Biochemist: The target is the SnoaL-like domain protein from Rosistilla oblonga, with this sequence: MSQFSDSPLLQKTREFVERVVNKGEFVEVMQDYFDDNEYVQIEGDGRTLNSKQEIIDFEVDALKSVTKYHGGTIGAIGVAQDDGNGNGVTMAEYSFSYDTTDGKTVVLEETQIAKWKNGKMVYNRYYFNPNA
The starting template is a 90-residue minibinder: DDDDDEFNAILFVLFVFSLMRALAKYYGKYKGLDLEELLALYDSLREEFYQRDFDDPEEMERTAREFFEEFMRQIEERRAAKEAEEEEEQ

This is the structural model for those sequences.
Amino acid sequence: MSQFSDSPLLQKTREFVERVVNKGEFVEVMQDYFDDNEYVQIEGDGRTLNSKQEIIDFEVDALKSVTKYHGGTIGAIGVAQDDGNGNGVTMAEYSFSYDTTDGKTVVLEETQIAKWKNGKMVYNRYYFNPNA
Amino acid sequence: DDDDDEFNAILFVLFVFSLMRALAKYYGKYKGLDLEELLALYDSLREEFYQRDFDDPEEMERTAREFFEEFMRQIEERRAAKEAEEEEEQ
């Protein structure tokens, strides 16, 4: 295993999290980073989403109601496996918050475990406090 | 704090226009609309927004949402027109 700074998947993970947290590019990163054919996502409550299209449709509906974006923070980022050919496992810890049309503030603090194949994410598992 | 309000308004603008661009790609590539036309629409709205002068961060945020709603309205117009055209061809 090369050092952290040499991992291409670590660098891609830094870019992904920066675009989400500091630029608000929630849907565009899905378009750019998620595999078109083999993507699976497991939510913090255990629910499984079995296609890139399904998660994009869900996020578009949820994000139409956003009225204010507060940004967030980027936590720990790591790589557990990287074969140098776009296959591996990464992790990222980050948070963000926003307001919605119903007057509520959504705060999300989550950790993402991503599995990569040929330079695209094929699996994401999100962990967060379900009682928050 | 006023500086936090300006910063958050800028973040919201970035969010809105990123979402619009992503939707242009989504509807253009996967839902049968014209990708180049939708990206041109996105560019036009973005240019109009950045020519505006805003009195405060709340106005900027509100205007960005109005631009998003206009973008979605024009997407729905194009979807409706495409459906009508397809019915006539049957």
């Amino acid at each position: 295993m090369s050092q952290f700074s040499d991992s291409p998947l670590l660098q891609k993970t830094r870019e992904f999290v920066e675009r989400v947290v500091n630029k608000g590019e929630f849907v565009e990163v899905m378009q750019d980073y998620f595999d078109d054919n083999e993507y699976v996502q497991i939510e913090g409550d255990g629910r499984t989403l079995n296609s890139k299209q399904e998660i994009i449709d869900f996020e578009v509906d949820a994000l139409k109601s956003v009225t204010k974006y507060h940004g967030g923070t980027i936590g720990a980022i790591g790589v557990a496996q990287d074969d140098g050919n776009g296959n591996g496992v990464t992790m990222a810890e980050y948070s963000f918050s926003y307001d919605t049309t119903d007057g509520k503030t959504v705060v999300l603090e989550e950790t993402q475990i991503a599995k990569w194949k040929n330079g695209k994410m094929v699996y994401n598992r999100y962990y967060f406090n379900p009682n928050a | 704090d006023d500086d936090d309000d300006e910063f958050n308004a800028i973040l919201f603008v970035l969010f809105v226009f990123s979402l619009m661009r992503a939707l242009a790609k989504y509807y253009g590539k996967y839902k049968g609309l014209d990708l180049e036309e939708l990206l041109a629409l996105y560019d036009s709205l973005r240019e109009e927004f950045y020519q505006r002068d805003f009195d405060d961060p709340e106005e900027m945020e509100r205007t960005a949402r109005e631009f998003f709603e206009e973008f979605m309205r024009q997407i729905e117009e194009r979807r409706a027109a495409k459906e009508a055209e397809e019915e006539e061809e049957q």
Where do the two meet?

Structural biologist: Helix 1 of the binder does most of the work, and helix 3 adds an edge. They cover target helix residues such as Glu28, Gln31, Val60, Leu63 and Lys64, the Gly24 to Phe26 loop, and the strand from Thr67 to Gly71. Everything here, structures and outcomes alike, is computed; none of it comes from an assay.

Biochemist: Take p.Phe15Tyr + p.Ser18Asp + p.Arg65Gly. In helix 1, Phe15 packs against the target's Gly24, Phe26, Leu63 and Val66, while Ser18 touches Glu25 and hydrogen-bonds to Glu28. In helix 3, the Arg65 side chain hydrogen-bonds to the target backbone at Lys64 and Val66. Is this mutant a weaker binder?

Structural biologist: Yes, a weaker binder is predicted, so the template stays. The modelled pose is too uncertain to assign new contacts. One likely problem is Asp18, which brings negative charge towards the target's Glu25 and Glu28.

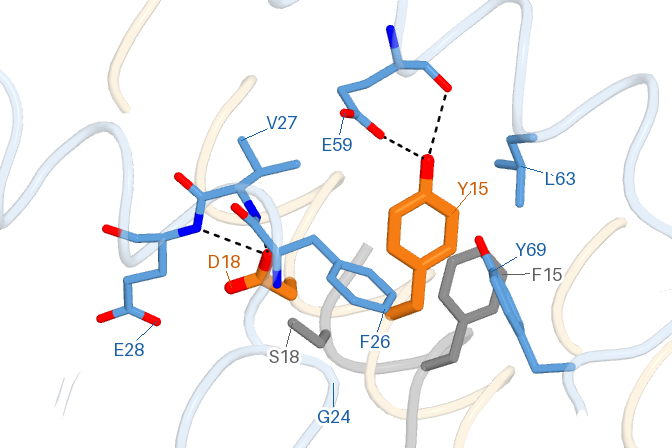
Close-up of p.Phe15Tyr and p.Ser18Asp near target Gly24, Phe26, Glu28 and Leu63, with old side chains gray, new ones orange and target residues blue. Throughout, dashed lines are the polar contacts of just the one model drawn; the text follows the consensus of the predictions, so the two can differ.

Biochemist: Now p.Phe15Met + p.Asp43Glu. Phe15 has the contacts just described, and Asp43, in helix 2, has no steady contact with the target. Is predicted binding preserved?

Structural biologist: Preserved and much improved, by prediction, so this mutant becomes the template. Met15 keeps all four of Phe15's contacts and adds the target's Tyr69; Glu43 still touches nothing steadily. A flexible, greasy side chain probably suits this pocket, though the two swaps aren't separated.

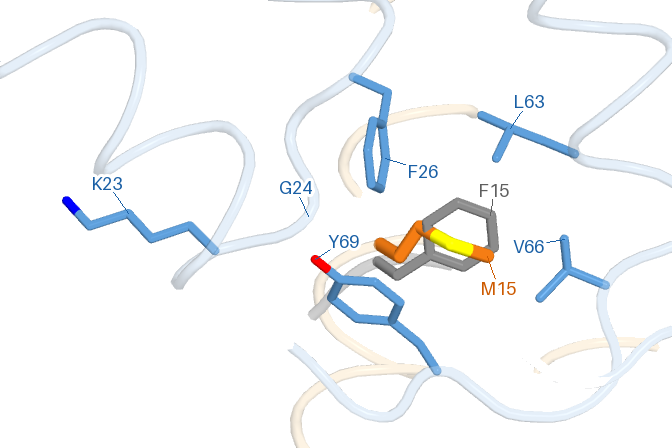
Close-up of p.Phe15Met with target Gly24, Phe26, Leu63, Val66 and Tyr69.

Biochemist: Would p.Leu19Ala + p.Glu61Phe + p.Phe68Tyr hurt the binder's grip? Leu19, in helix 1, packs on the target's Val27 and Leu63. In helix 3, Glu61 forms a salt bridge with Lys68, and Phe68 lies against Lys64.

Structural biologist: Yes, it is predicted to weaken binding, and the template is unchanged. Ala19 keeps Val27 but loses Leu63, and Phe61 packs on Lys68 without the salt bridge. Tyr68 does gain a side-chain hydrogen bond to the target backbone at Val60. The smaller Ala19 probably gives up useful greasy contact.

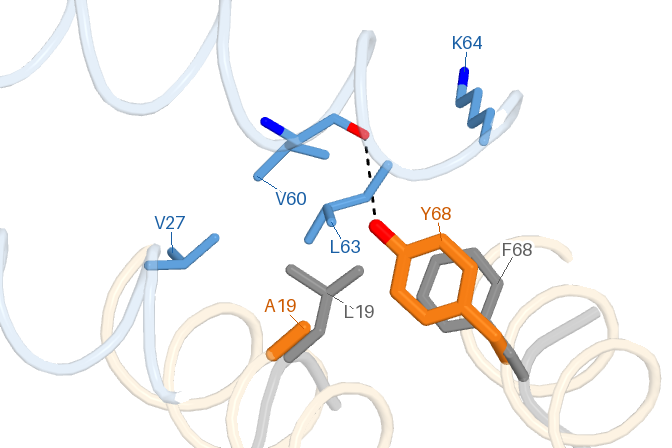
Close-up of p.Leu19Ala and p.Phe68Tyr with target Val27, Val60, Leu63 and Lys64.

Biochemist: Next, p.Asn8Tyr + p.Leu11His + p.Ala22Thr, all in helix 1. Asn8 hydrogen-bonds to the target's His70, and Leu11 packs on Tyr69. Ala22 packs on Val27 and Glu28, and its backbone hydrogen-bonds to Gln31. Is this a weaker binder?

Structural biologist: Yes, much weaker by prediction, and the template stands. The model doesn't settle on a pose, so the new contacts can't be read. Polar His11 may be a poor replacement for greasy Leu11 beside Tyr69, but three swaps are mixed together.

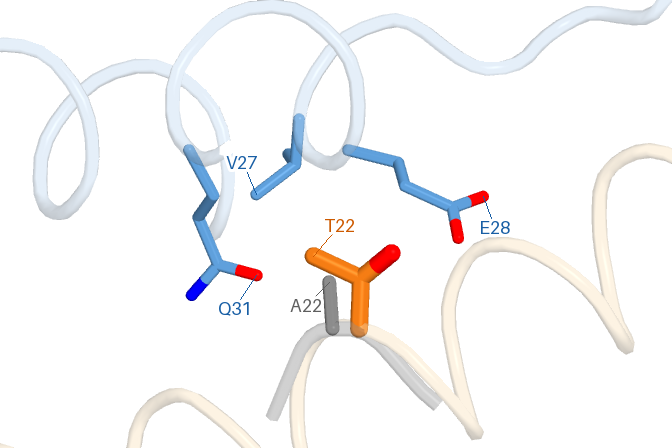
Close-up of p.Ala22Thr with target Val27, Glu28 and Gln31.

Biochemist: What about p.Leu11Phe + p.Met15Ile + p.Leu23Phe? Leu11 sits on the target's Tyr69, Met15 fills the pocket around Phe26 and Tyr69, and Leu23, also in helix 1, packs on Val60. Is predicted binding preserved?

Structural biologist: No, it's sharply reduced in the predictions, and the template remains. Again, the pose is too unsure to give contacts. All three new residues are greasy, so size and shape may matter here as well as greasiness.

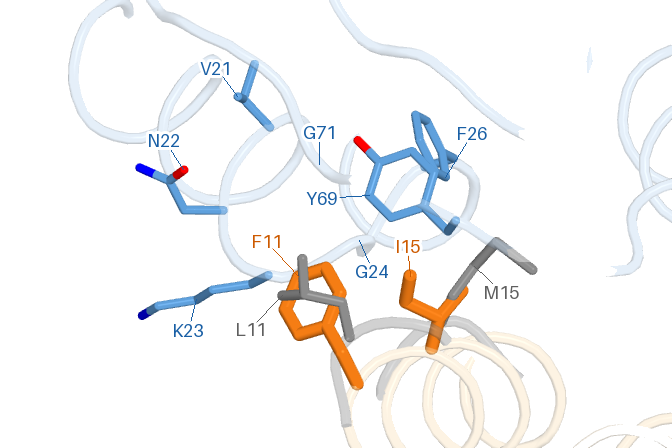
Close-up of p.Met15Ile and p.Leu11Phe with target Asn22, Gly24, Phe26 and Tyr69.

Biochemist: Would p.Ser18Glu + p.Tyr26Thr hurt the grip? Ser18 touches the target's Glu25 and hydrogen-bonds to Glu28. Tyr26, further along helix 1, packs on and hydrogen-bonds to Gln53.

Structural biologist: Yes, binding is predicted to be far weaker, so the template is kept. Glu18 still packs on Glu25, but now sits close to two target residues of its own charge, a likely source of repulsion. Thr26 hydrogen-bonds to Gln31 instead of Gln53, and Arg21 no longer packs on Glu28.

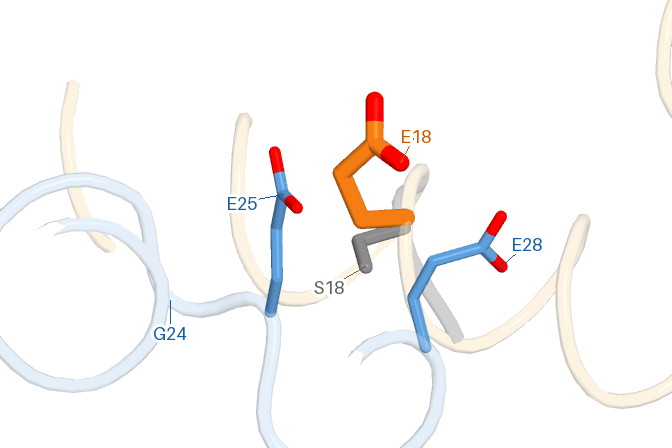
Close-up of p.Ser18Glu with target Gly24, Glu25 and Glu28.

Biochemist: Then p.Ser18Ala + p.Lys25Arg + p.Phe68Leu. Ser18 has the same contacts as before, Lys25 forms a salt bridge with the target's Glu28, and Phe68 packs on Lys64. Is this mutant weaker?

Structural biologist: Not weaker, just about equivalent by prediction, so the template doesn't change. Ala18 keeps Glu25 but loses the hydrogen bond, and Leu68 has no steady contact. Arg25 reaches both Glu28 and Asp32, and its extra salt bridge may offset those losses.

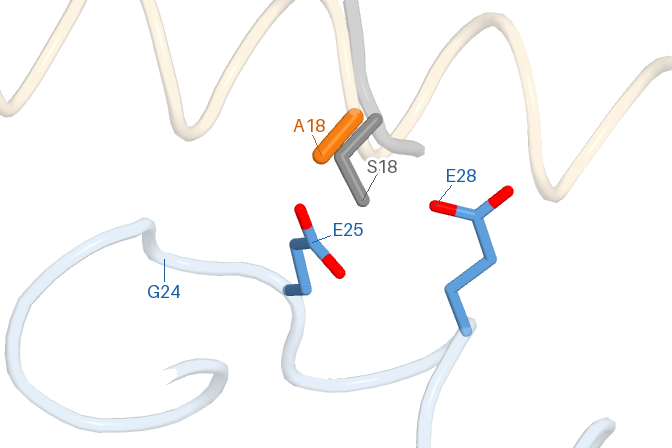
Close-up of p.Ser18Ala with target Gly24, Glu25 and Glu28.

Biochemist: Consider p.Arg21Glu + p.Tyr26His + p.Glu61Phe. Arg21, in helix 1, forms a salt bridge with the target's Glu28, Tyr26 engages Gln53, and Glu61 pairs with Lys68. Is predicted binding preserved?

Structural biologist: No, it's greatly reduced in the predictions, and the template holds. No trustworthy pose emerges. Glu21 reverses the charge facing Glu28, which plausibly contributes.

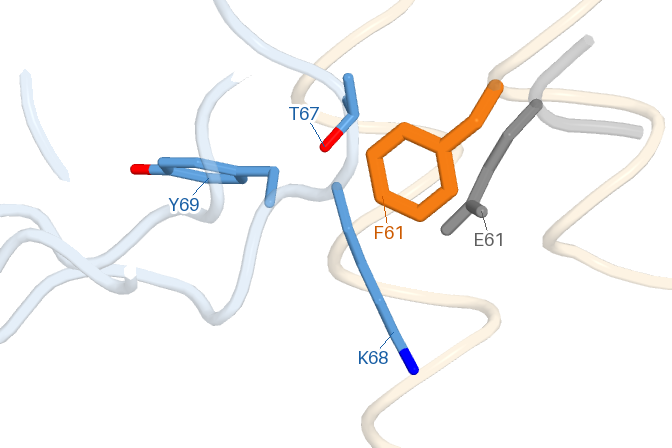
Close-up of p.Glu61Phe with target Thr67, Lys68 and Tyr69.

Biochemist: Would p.Ser18Gly + p.Leu23Ala + p.Arg65His hurt the grip? Ser18 contacts the target's Glu25 and Glu28, Leu23 covers Val60, and Arg65 hydrogen-bonds to the backbone at Lys64 and Val66.

Structural biologist: Yes, it is predicted to weaken binding severely, and the template stays. Gly18 only brushes Glu28, and Ala23 has no steady contact. His65 keeps the backbone bond at Lys64 and packs on Thr67. Lys25 also loses its salt bridge. Ala23 is probably too small to cover Val60.

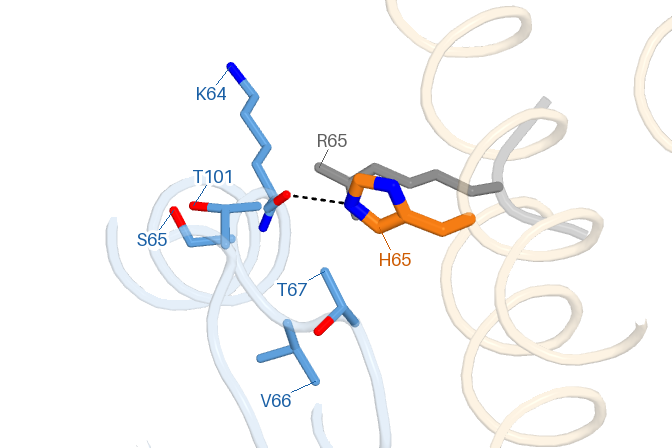
Close-up of p.Arg65His with target Lys64, Val66, Thr67 and Thr101.

Biochemist: Now p.Leu11Met + p.Tyr30Phe + p.Arg65Asn. Leu11 packs on the target's Tyr69, Tyr30 near the end of helix 1 just grazes Asp36, and Arg65 holds its two backbone bonds. Is this a weaker binder?

Structural biologist: Yes, far weaker by prediction, so the template is unchanged. Met11 keeps Tyr69 and adds Asn22, Phe30 grazes Gln53, and Asn65 has no steady contact. Phe12 also lets go of Tyr69. These modest changes don't really explain so large a drop.

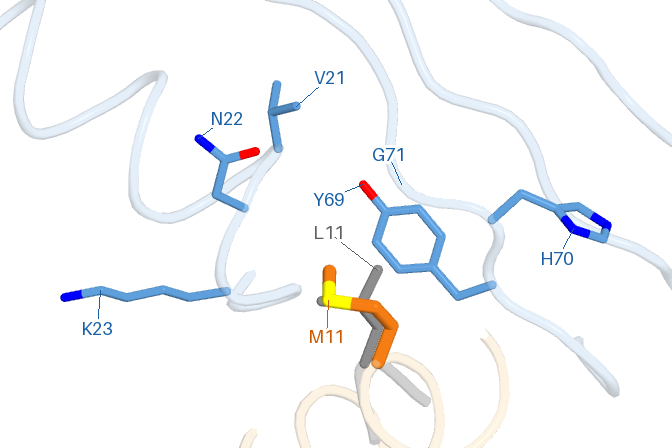
Close-up of p.Leu11Met with target Asn22, Lys23, Tyr69 and His70.

Biochemist: How about p.Tyr30Ser + p.Phe68Met + p.Glu69Val? Tyr30 grazes the target's Asp36, Phe68 packs on Lys64, and Glu69, its helix 3 neighbour, touches nothing steadily. Is predicted binding preserved?

Structural biologist: Preserved and improved, by prediction, so this becomes the template. Met68 still packs on Lys64, while Ser30 and Val69 make no steady contact. The binder's own Met72 now packs on Lys64 too, and that added contact may help. Which swap matters most is unresolved.

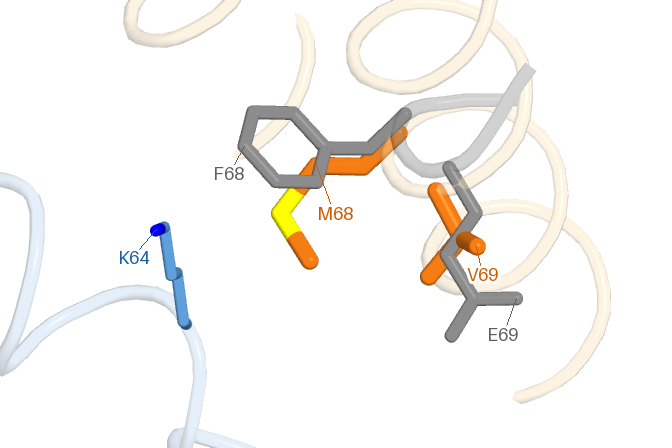
Close-up of p.Phe68Met and p.Glu69Val with target Lys64.

Biochemist: Would p.Leu14Tyr + p.Met15His + p.Ser18His hurt the grip? All are in helix 1: Leu14 skims the target's Lys23, Met15 packs on Gly24, Phe26, Val66 and Tyr69, and Ser18 contacts Glu25 and Glu28.

Structural biologist: Yes, a much weaker grip is predicted, and the template remains. The contacts can't be assigned with confidence. Polar His15 is probably a poor match for a largely greasy pocket.

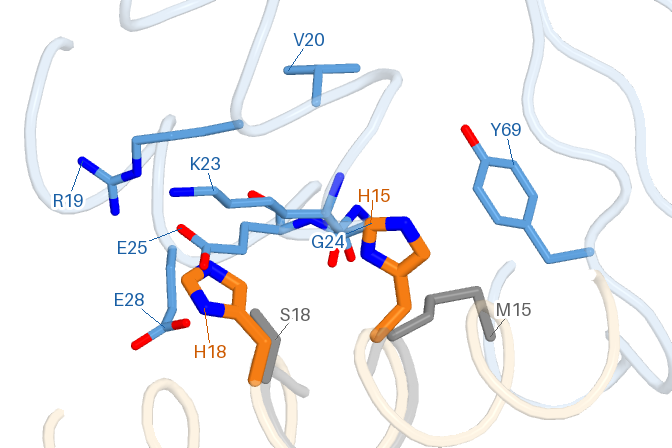
Close-up of p.Met15His and p.Ser18His, laid onto the earlier design's pose, with target Lys23, Glu25, Glu28 and Tyr69.

Biochemist: Next is p.Arg65His + p.Met68Tyr + p.Glu83Ala, all in helix 3. Arg65 bonds to the target backbone at Lys64 and Val66, Met68 packs on Lys64, and Glu83 has no steady contact. Is this mutant weaker?

Structural biologist: Not weaker; it's predicted to be stronger, and it becomes the template. His65 gives up the backbone bonds and packs on Thr67. Tyr68 keeps Lys64 and adds a side-chain hydrogen bond to the backbone at Leu63. Tyr26 shifts from Gln53 to Ile56 and Asp57. Tyr68's ability to both pack and hydrogen-bond may help, but the swaps aren't isolated.

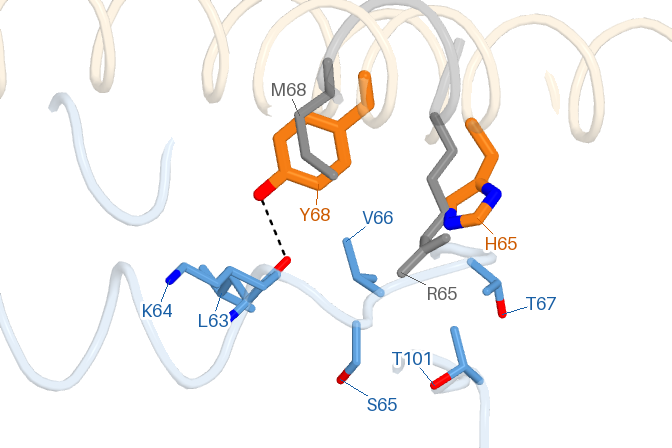
Close-up of p.Arg65His and p.Met68Tyr with target Leu63, Lys64, Val66 and Thr67.

Biochemist: Then p.Asn8Glu + p.Tyr26His + p.Glu61Phe. Asn8 skims the target's Tyr69 and His70. Tyr26 packs on Ile56, Asp57 and Val60 and hydrogen-bonds to Asp57, and Glu61 packs on Lys68. Is predicted binding preserved?

Structural biologist: No, it's reduced in the predictions, and the template stays. Glu8 gains a hydrogen bond to His70, and Phe61 still packs on Lys68. His26 bonds to Gln53 and Asp57 but loses Val60, and Tyr68 loses its backbone bond. The smaller, more polar His26 ring probably covers the greasy patch less well.

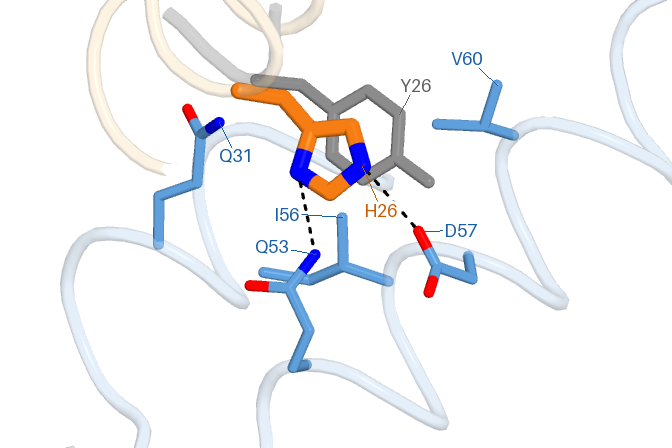
Close-up of p.Tyr26His with target Gln53, Ile56, Asp57 and Val60.

Biochemist: Would p.Tyr26His + p.Glu48Lys + p.Met72Ala hurt the grip? Tyr26 has the contacts just listed, Glu48 in helix 2 touches nothing steadily, and Met72 in helix 3 packs on the target's Lys64.

Structural biologist: Yes, binding is predicted to be much weaker, so the template is kept. The pose is too uncertain to read. Ala72 is probably too short to replace Met72's contact with Lys64, though His26 may matter as well.

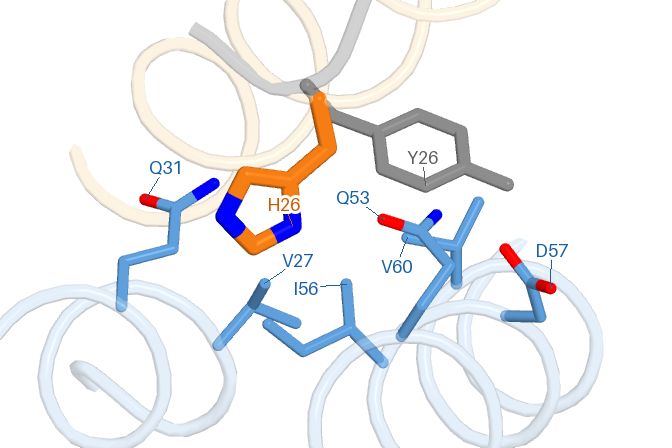
Close-up of p.Tyr26His, laid onto the earlier design's pose, with target Gln53, Ile56, Asp57 and Val60.

Biochemist: On the current template, p.Arg21Glu + p.Tyr26His + p.Glu61Phe comes round again. Arg21 still pairs with the target's Glu28, Tyr26 packs around Ile56 and Val60, and Glu61 packs on Lys68. Is it a weaker binder here?

Structural biologist: Yes, a weaker binder is predicted, and the template is unchanged. Glu21 has no steady contact, His26 keeps only a hydrogen bond to Gln53, and Phe61 stays on Lys68. Losing the salt bridge to Glu28 is a likely cost.

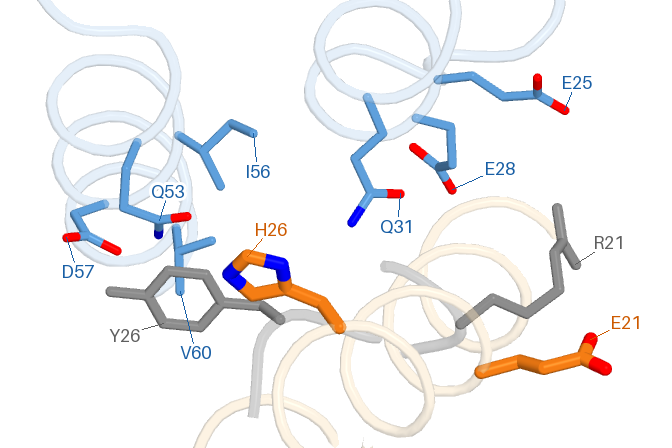
Close-up of p.Tyr26His and p.Arg21Glu with target Glu28, Gln53, Ile56 and Val60.

Biochemist: And p.Tyr26His + p.Glu61Phe, with Arg21 left alone? Tyr26 and Glu61 start from those same contacts. Is predicted binding preserved?

Structural biologist: No, it's reduced in the predictions, so the template stands. His26 keeps Ile56 and the hydrogen bond to Asp57 and adds Gln53, but loses Val60. Phe61 still packs on Lys68, and Tyr68 loses its backbone bond. The weaker greasy cover from His26 may again be the reason, though Phe61 is present too.

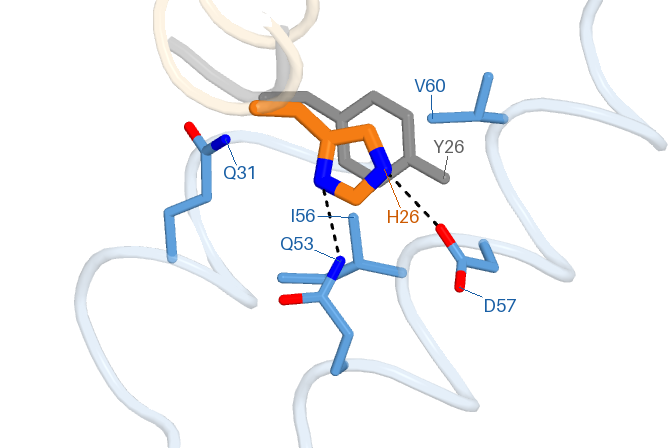
Close-up of p.Tyr26His with target Gln53, Ile56, Asp57 and Val60.

Biochemist: So which design finishes best?

Structural biologist: The current template, predicted to bind far better than the starting design. It carries p.Phe15Met, p.Tyr30Ser, p.Asp43Glu, p.Arg65His, p.Phe68Tyr, p.Glu69Val and p.Glu83Ala: DDDDDEFNAILFVLMVFSLMRALAKYYGKSKGLDLEELLALYESLREEFYQRDFDDPEEMERTAHEFYVEFMRQIEERRAAKAAEEEEEQ

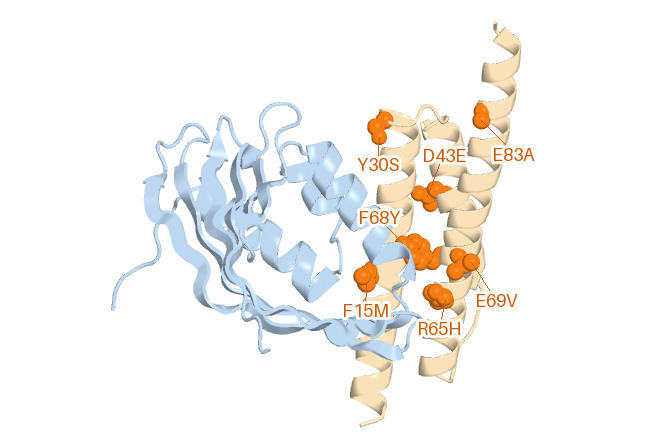
The whole final complex, with the target pale blue, the binder pale orange and the side chains that differ from the start shown as orange spheres.

Biochemist: What does this target want from a binder?

Structural biologist: The predictions favor a greasy face on helix 1. Leu11, Leu19 and Leu23 meet Tyr69, Leu63 and Val60 of the target, and every replacement tried there loses, though always alongside other swaps. Position 15 favors flexible Met over Phe; Tyr, Ile and His all appear in losing mutants.

Biochemist: And the polar positions?

Structural biologist: Position 18 favors something small and uncharged: Ser works, and Ala holds steady in one combination. Acids look unwise there, beside the target's Glu25 and Glu28. Positive charge at 21 and 25 suits Glu28. Position 26 favors Tyr, since Thr and His both sit in weaker mutants.

Biochemist: What about helix 3?

Structural biologist: Position 68 favors Tyr over Lys64, and Met72 supports it. His65 is less certain, since it appears in both a winning and a losing mutant. Keeping Glu61 opposite the target's Lys68 looks prudent, as Phe61 loses each time, but never on its own.